# Mutating a nanobody against an archaeal DUF3786 domain-containing protein

Target, the DUF3786 protein: MLEDSCGRLLVYISSMSKRKERLKTVSTAVEKTARMLNLDVEVIALKNVNVPIYVYYKDGESEPVPIYCDREREDSTEKVCTALRSMMFVLSFHPKYSALRKIRKEIIRFS

Starting nanobody: QVQLQESGGGLVQAGGSLRLSCAASGNTESIRIMGWYRQAPGKEREFVAAISRAGNTEYADSVKGRFTISRDNAKNTVYLQMNSLKPEDTAVYYCASNFRSYWGQGTQVTVSS

Co-folded model of the target and the binder:
Amino acid sequence: MLEDSCGRLLVYISSMSKRKERLKTVSTAVEKTARMLNLDVEVIALKNVNVPIYVYYKDGESEPVPIYCDREREDSTEKVCTALRSMMFVLSFHPKYSALRKIRKEIIRFS
Amino acid sequence: QVQLQESGGGLVQAGGSLRLSCAASGNTESIRIMGWYRQAPGKEREFVAAISRAGNTEYADSVKGRFTISRDNAKNTVYLQMNSLKPEDTAVYYCASNFRSYWGQGTQVTVSS
């Protein structure tokens, strides 16, 4: 049975960004990761700025926590996926993010 | 780039012990998690154990209580202590960083009855 309340991934994008290929790569990785872990995805557009792409994790009871910042152009979709999963694995041991503990086994699965 | 080198595999009788090592080199600052996966002949690769930089661990149910993962951060090395080995533990054991971002070449563990 799926746990629909395990949280969401927040993707912050900049309207003035010159990194459109990175947006596609990061968004693909976030959507794939969210689907595998049954998380929601929310995209937040920041107007009139040019900052790196950020990804945050949020459950309904905690402040969003940053889990990825896309400063490197070399990360493939697969590397972004594993970066997201590895950070969420680490967070799953923090009492503040107990919802991640419930899906820790899914986070660590091979695929 | 991260490079991983496993060692410590071999042949052991059921009930015996082995200790696997995995040394990481290259851009080790990027590694948050190191772990072990295994693949038996004709089977899918499966998770065995993982350890975070902070020392938090997770194990597959099939190895809990028998296997212990540990790390030496100064050497960028993780270890898998395998006790009470069973024939079903026979597999190629792979070290991996950040789940499957980088892999070692694998080391064979064979447990005879």

The site is mostly helical. Target Met87, Phe89, Val90, Phe93, Ile107 and Ile108 form a hydrophobic surface beside Ser86, bordered by Glu78, Lys79, Thr82, Arg85, Arg104 and Lys105. Numbering is sequential along each chain, with no antibody scheme.

All structures and outcomes here are model predictions, untested by experiment. Each candidate is built on the current lead, initially the starting nanobody.

## R32P/N56G

In CDR1, Arg32 hydrogen-bonds to target Ser86 and touches Met87; in CDR2, Asn56 rests against target Phe93. With R32P/N56G installed, the nanobody is predicted to be an inferior binder. No reliable binding pose emerges, though proline and glycine could both alter loop shape.

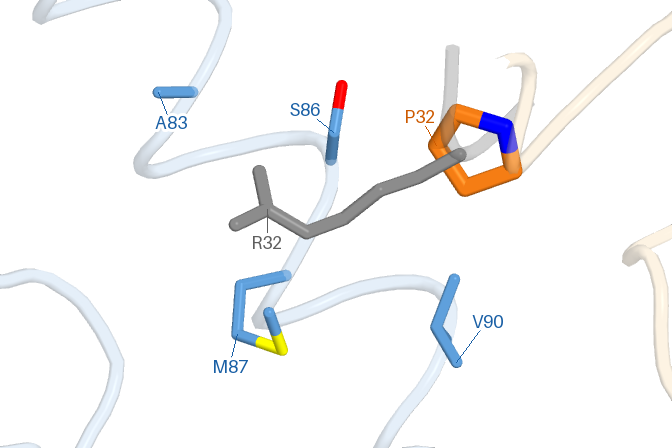
R32P near target Ser86 and Met87, with the old side chain gray, the new one orange and target residues blue. Here and below, any dashes link polar atoms that lie close in one sampled model; a bond that most other predictions lack is treated as absent in the text.

## R32K/I33T

Arg32 contacts target Ser86 and Met87, while its CDR1 neighbor Ile33 lies against target Ser86 and Phe89. Introducing R32K/I33T lowers the predicted affinity. The new contacts are uncertain, but threonine may be too polar beside the phenylalanine.

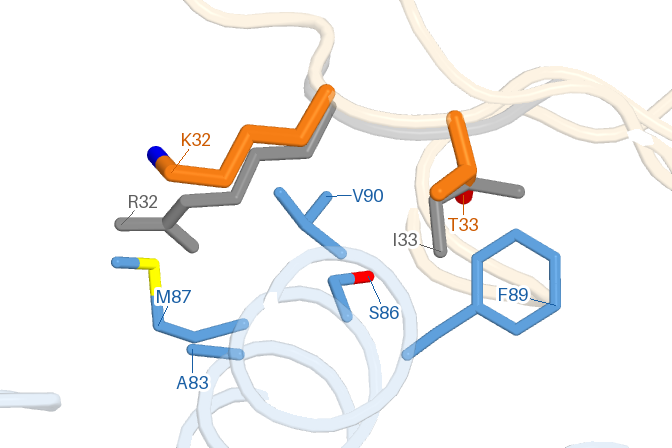
R32K/I33T beside target Ser86, Met87 and Phe89.

## E58N/Y102Q

CDR2's Glu58 forms a salt bridge with target Arg104 and touches Phe89 and Ile108; CDR3's Tyr102 hydrogen-bonds to target Lys79. With E58N/Y102Q in place, the modelled binder falls far short of the current lead. Its placement is unresolved; losing the charge pair may contribute.

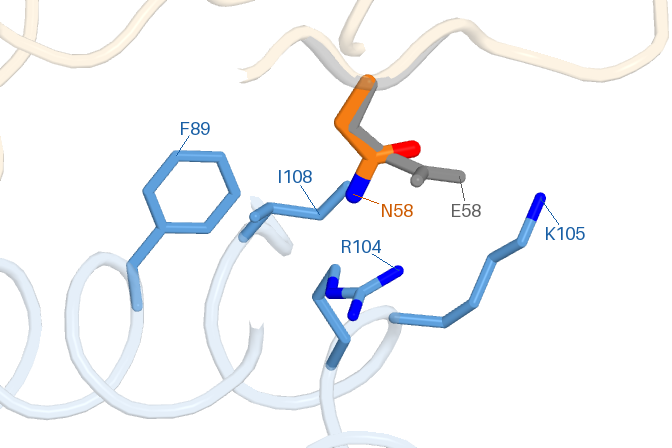
E58N, overlaid on the earlier pose, near target Phe89 and Arg104.

## I33F/T57Y

Ile33 sits against target Ser86 and Phe89, and CDR2's Thr57 only grazes target Phe93. The I33F/T57Y complex is predicted to be much weaker than the current lead's. No dependable structure results, but the added rings might crowd an already aromatic surface.

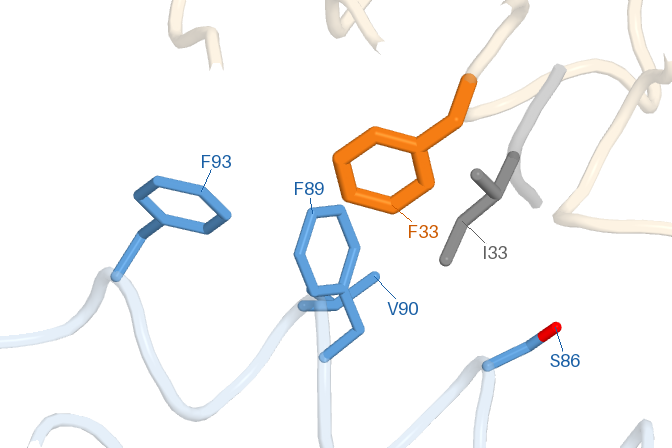
I33F with target Ser86, Phe89 and Phe93.

## I33Y/R100Y

Ile33 touches target Ser86 and Phe89. CDR3's Arg100 pairs with target Glu78 and hydrogen-bonds to the Phe110 backbone, close to the target's positive Lys32 and Arg85. I33Y/R100Y is expected to make a far inferior binder. Without a trustworthy pose, crowding at 33 is only a guess.

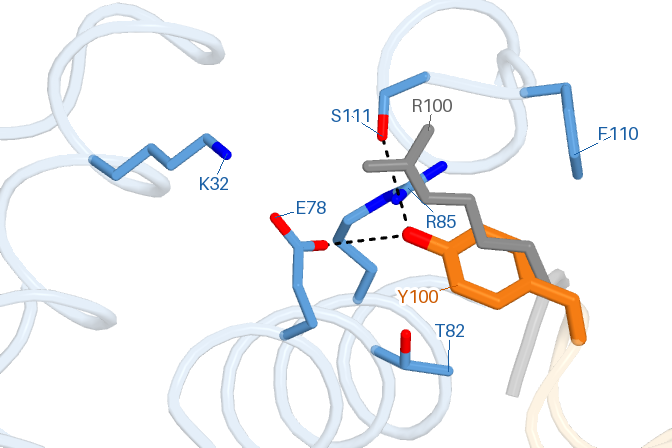
R100Y among target Glu78, Arg85 and Phe110.

## R32D/Y102D

Arg32 and Tyr102 hydrogen-bond to target Ser86 and Lys79, respectively. Introduced together, R32D/Y102D compromises the computed affinity. The geometry is unsettled, although aspartate may be costly to desolvate beside target Met87.

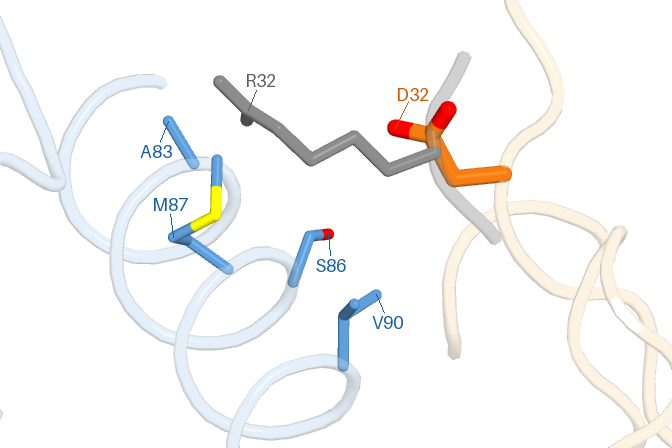
R32D near target Ser86, Met87 and Val90.

## S52G/N56T/N98P/R100D

In CDR2, Ser52 skims target Phe89 and Val90, and Asn56 meets Phe93. In CDR3, Asn98 touches target Ser86, and Arg100 pairs with Glu78. With these mutations, the binder is predicted to greatly underperform the current lead. Contacts cannot be assigned; proline might distort CDR3.

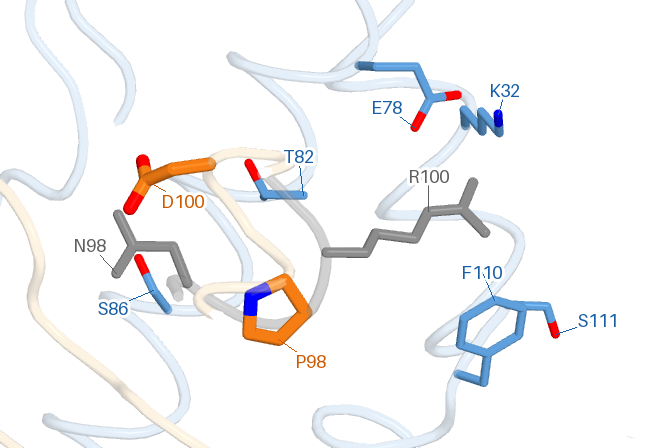
N98P/R100D, overlaid on the earlier pose, near target Glu78, Thr82 and Ser86.

## I33M/N98T

Ile33 and Asn98 both lean on target Ser86, with Ile33 also reaching Phe89. The I33M/N98T variant is modelled to bind much less tightly than the current lead. It has no clear pose, perhaps because both side chains change shape around the same serine.

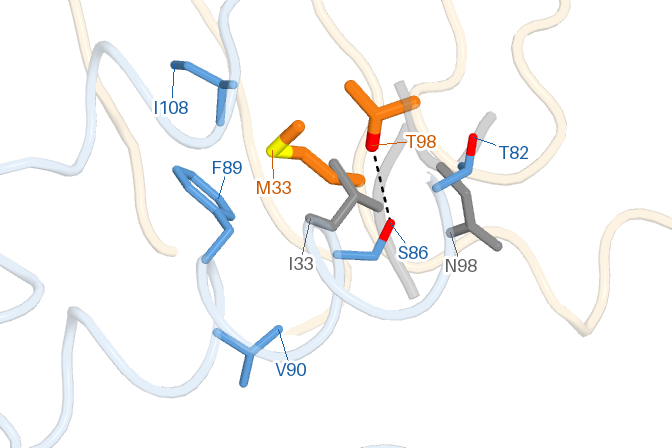
I33M/N98T around target Ser86 and Phe89.

## I33Q/N56I/T57K/S101N

Ile33 contacts target Ser86 and Phe89, Asn56 and marginally Thr57 meet target Phe93, and CDR3's Ser101 hydrogen-bonds to target Thr82. With this set installed, a much poorer binder is predicted. The interface is undefined; polar glutamine beside Phe89 is one suspect.

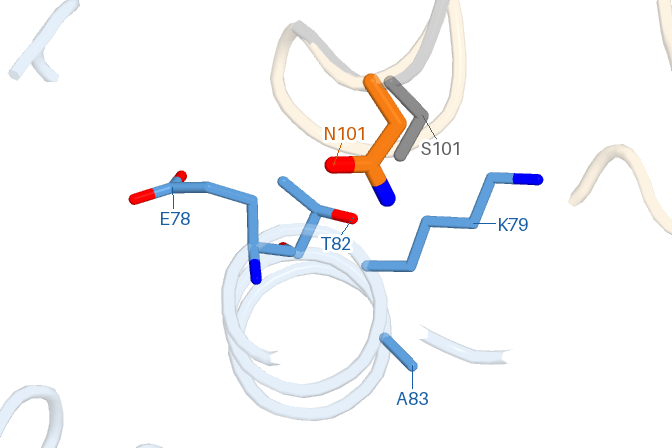
S101N, overlaid on the earlier pose, near target Lys79 and Thr82.

## N56I/E58I/R100I/Y102L

Binder Asn56, Glu58, Arg100 and Tyr102 engage target Phe93, Arg104, Glu78 and Lys79, respectively. Introducing these aliphatic residues sharply reduces the expected affinity. No firm pose is found, and the hydrophobic replacements may leave the target's charged border without partners.

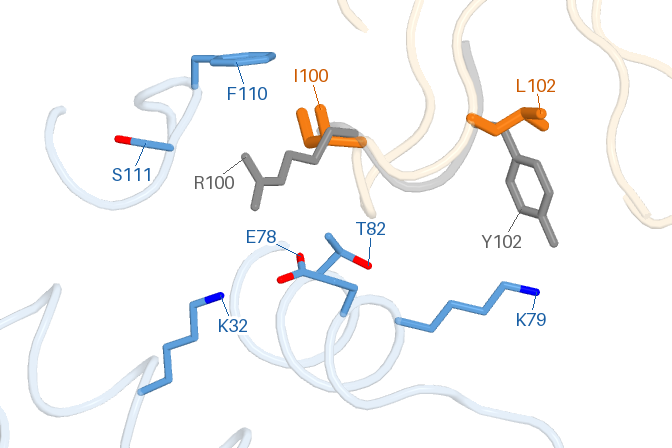
R100I/Y102L, overlaid on the earlier pose, near target Glu78 and Lys79.

## N56D/Y59N/S101E/Y102F

Asn56 touches target Phe93, CDR2's Tyr59 has no steady contact, and Ser101 and Tyr102 hydrogen-bond to target Thr82 and Lys79. With these mutations in place, the modelled binder trails the current lead. There are no reliable contacts to explain why.

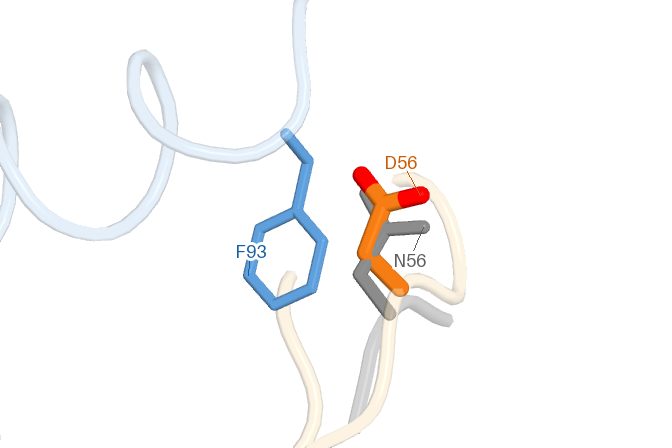
N56D beside target Phe93.

## R32L/E58W/S101L/Y102W

Binder Arg32, Glu58, Ser101 and Tyr102 make polar contacts with target Ser86, Arg104, Thr82 and Lys79, respectively. The mutant complex is predicted to be far looser than the current lead's. Its arrangement is uncertain; bulky tryptophan may fit poorly at 58.

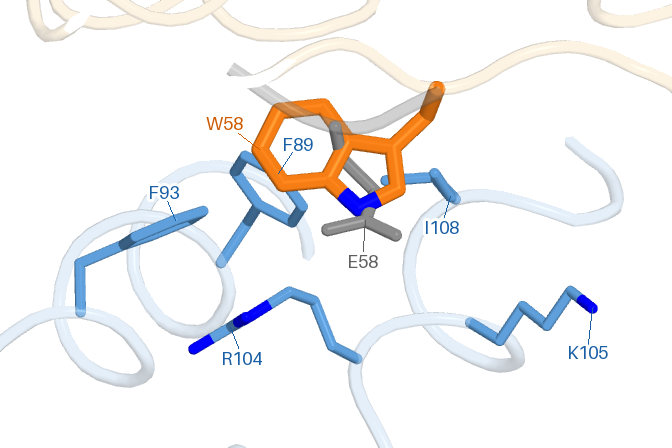
E58W among target Phe89, Arg104 and Ile108.

## R32S/N56W/N98T/F99M

Arg32 and Asn98 contact target Ser86, and Asn56 meets Phe93. CDR3's Phe99 nestles among target Arg85, Ser86, Phe89, Ile107 and Ile108. With this set installed, the binder is expected to be far inferior. No pose is convincing, but removing such a well-enclosed ring is plausibly costly.

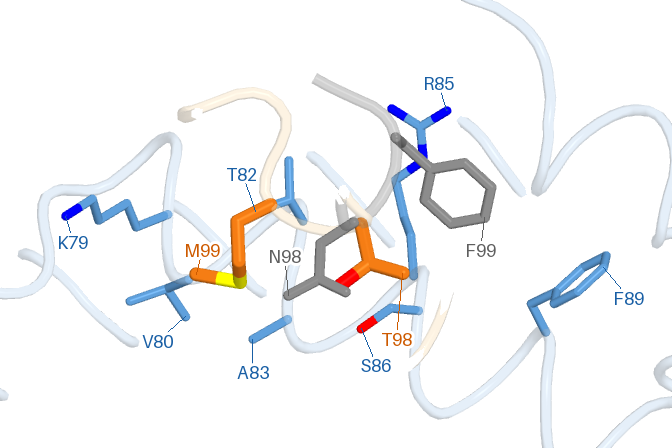
N98T/F99M, overlaid on the earlier pose, near target Arg85, Ser86 and Phe89.

## I33V/Y102W

Ile33 rests on target Ser86 and Phe89, while Tyr102 hydrogen-bonds to target Lys79. Introduced into the binder, I33V/Y102W improves the predicted affinity, and this candidate becomes the current lead.

Val33 keeps isoleucine's partners, and Trp102 and Ser101 now pack against target Lys79. Valine probably preserves a branched hydrophobic fit with less bulk, while the indole may cover lysine's aliphatic stem. Neither mutation is tested alone.

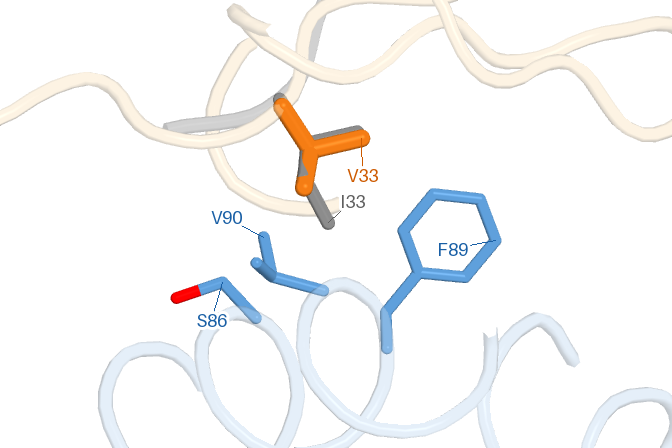
I33V with target Ser86, Phe89 and Val90.

## E58K/R100K

In the current lead, Glu58 pairs with target Arg104 and touches Phe89; Arg100 pairs with target Glu78 and touches Phe110 and Ser111. With E58K/R100K in place, the binder is predicted to lag far behind. The pose is unresolved, but Lys58 could repel target Arg104.

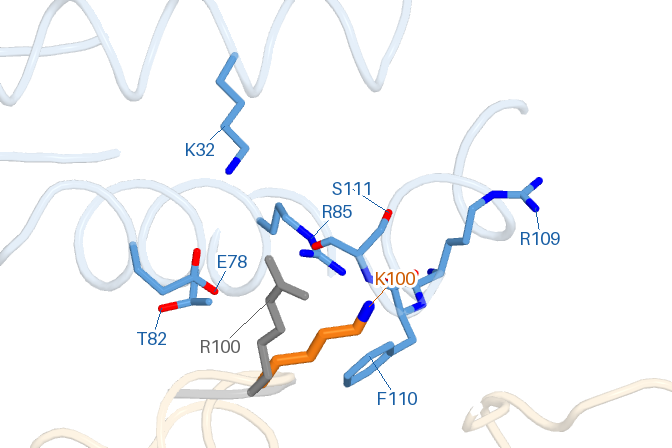
R100K, overlaid on the earlier pose, near target Glu78, Arg85 and Phe110.

## R32S/F99V

Arg32 contacts target Ser86, Met87 and Val90, and Phe99 lies between target Phe89, Ile108 and their neighbors. The R32S/F99V complex is computed to be much weaker than the current lead's. Although no contacts can be trusted, both smaller side chains probably sacrifice packing.

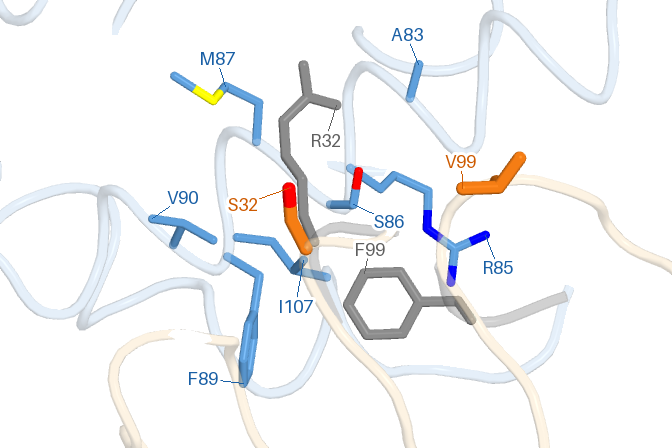
R32S/F99V, overlaid on the earlier pose, near target Ser86, Met87 and Phe89.

## N56L/R100Y

Asn56 meets target Phe93, and Arg100 contacts target Glu78, Phe110 and Ser111. With N56L/R100Y installed, a far inferior binder is predicted. Its position is unclear; a rigid ring at 100 may suit the charged surroundings poorly.

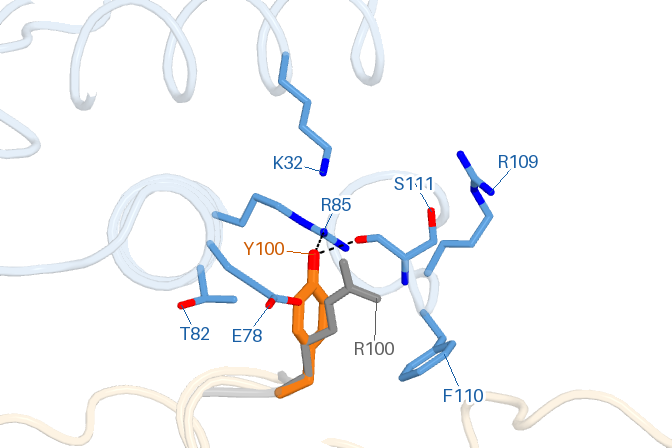
R100Y near target Glu78, Arg85 and Ser111.

## S52I/R100N

Ser52 hardly reaches target Phe89 and Val90, while Arg100 pairs with target Glu78 near the like charges of Lys32 and Arg85. Introducing S52I/R100N raises the computed affinity, and both mutations join the current lead.

Ile52 packs against target Phe89, Val90 and Phe93, and binder Ala50 gains contact with Phe89. Asn100 hydrogen-bonds to target Glu78 and Arg85 and touches Phe110. Better hydrophobic coverage and less repulsion may together outweigh the losses: binder Tyr37's hydrogen bond to the target Ile108 backbone, and packing by binder Arg45 and Ser101 against target Phe110 and Lys79.

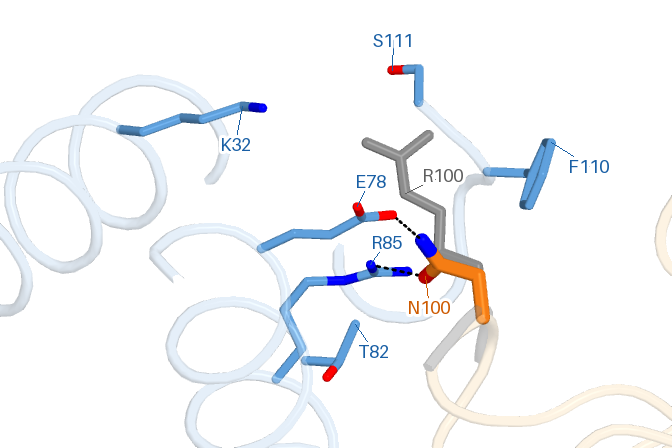
R100N among target Lys32, Glu78, Arg85 and Phe110.

## R32L/N56D/T57A/S101E

Arg32 hydrogen-bonds to target Ser86 and touches Met87. Asn56 meets target Phe93, which Thr57 grazes, and Ser101 hydrogen-bonds to target Thr82 and, through backbone, Lys79. With these mutations in place, the binder is predicted to outbind the current lead, and all are kept.

Leu32 lies against target Ser86 and Met87, suggesting that packing can suffice there. Asp56 and Ala57 retain their predecessors' contacts, Glu101 only brushes target Lys79 and Thr82, and Asn100 loses its hydrogen bonds to target Glu78 and Arg85. These contacts do not explain the gain, though a more negative binder may complement the site's basic residues.

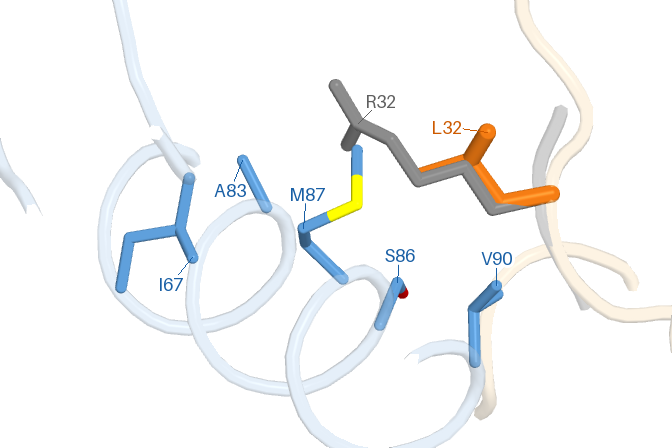
R32L beside target Ser86, Met87 and Val90.

## The resulting design

The best design carries R32L/I33V/S52I/N56D/T57A/R100N/S101E/Y102W. It is predicted to bind far better than the start, with a confidently modelled interface.

Final sequence: QVQLQESGGGLVQAGGSLRLSCAASGNTESILVMGWYRQAPGKEREFVAAIIRAGDAEYADSVKGRFTISRDNAKNTVYLQMNSLKPEDTAVYYCASNFNEWWGQGTQVTVSS

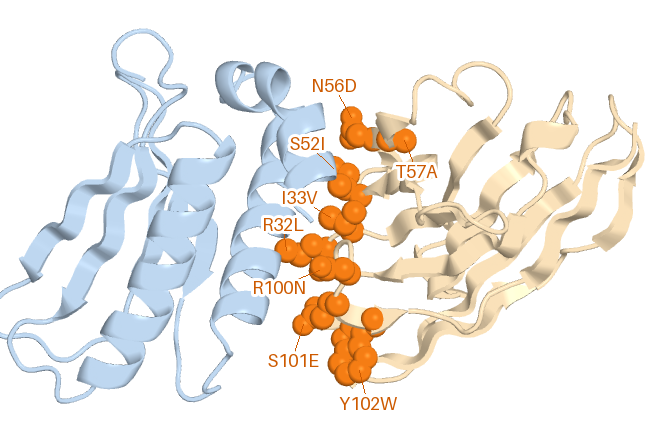
The final complex, with the target pale blue, the binder pale orange and mutated side chains as orange spheres.

## What this target wants from a binder

The predictions favor hydrophobic coverage of target Ser86, Met87, Phe89, Val90 and Phe93, using leucine at binder position 32, compact valine at 33 and isoleucine at 52. Phe99 supplies a ring against target Arg85, Ser86, Phe89 and Ile108, supported by Asn98 on Ser86 and framework Phe47 on Ile108.

Around that center, they favor mostly acidic or neutral polar residues. Glu58 lies against target Arg104, although its salt bridge is absent from the final model. Framework Asp61 pairs with target Lys105, and Asn100 ends up hydrogen-bonded to target Thr82.

The predictions disfavor candidates that replace Glu58, Asn98 or Phe99, put bulky or polar residues at 33, or put large hydrophobic ones at 56 or 100. These are inferences from grouped mutations, and context matters: R32L, N56D, S101E and Y102W each occur in both a losing candidate and the best design.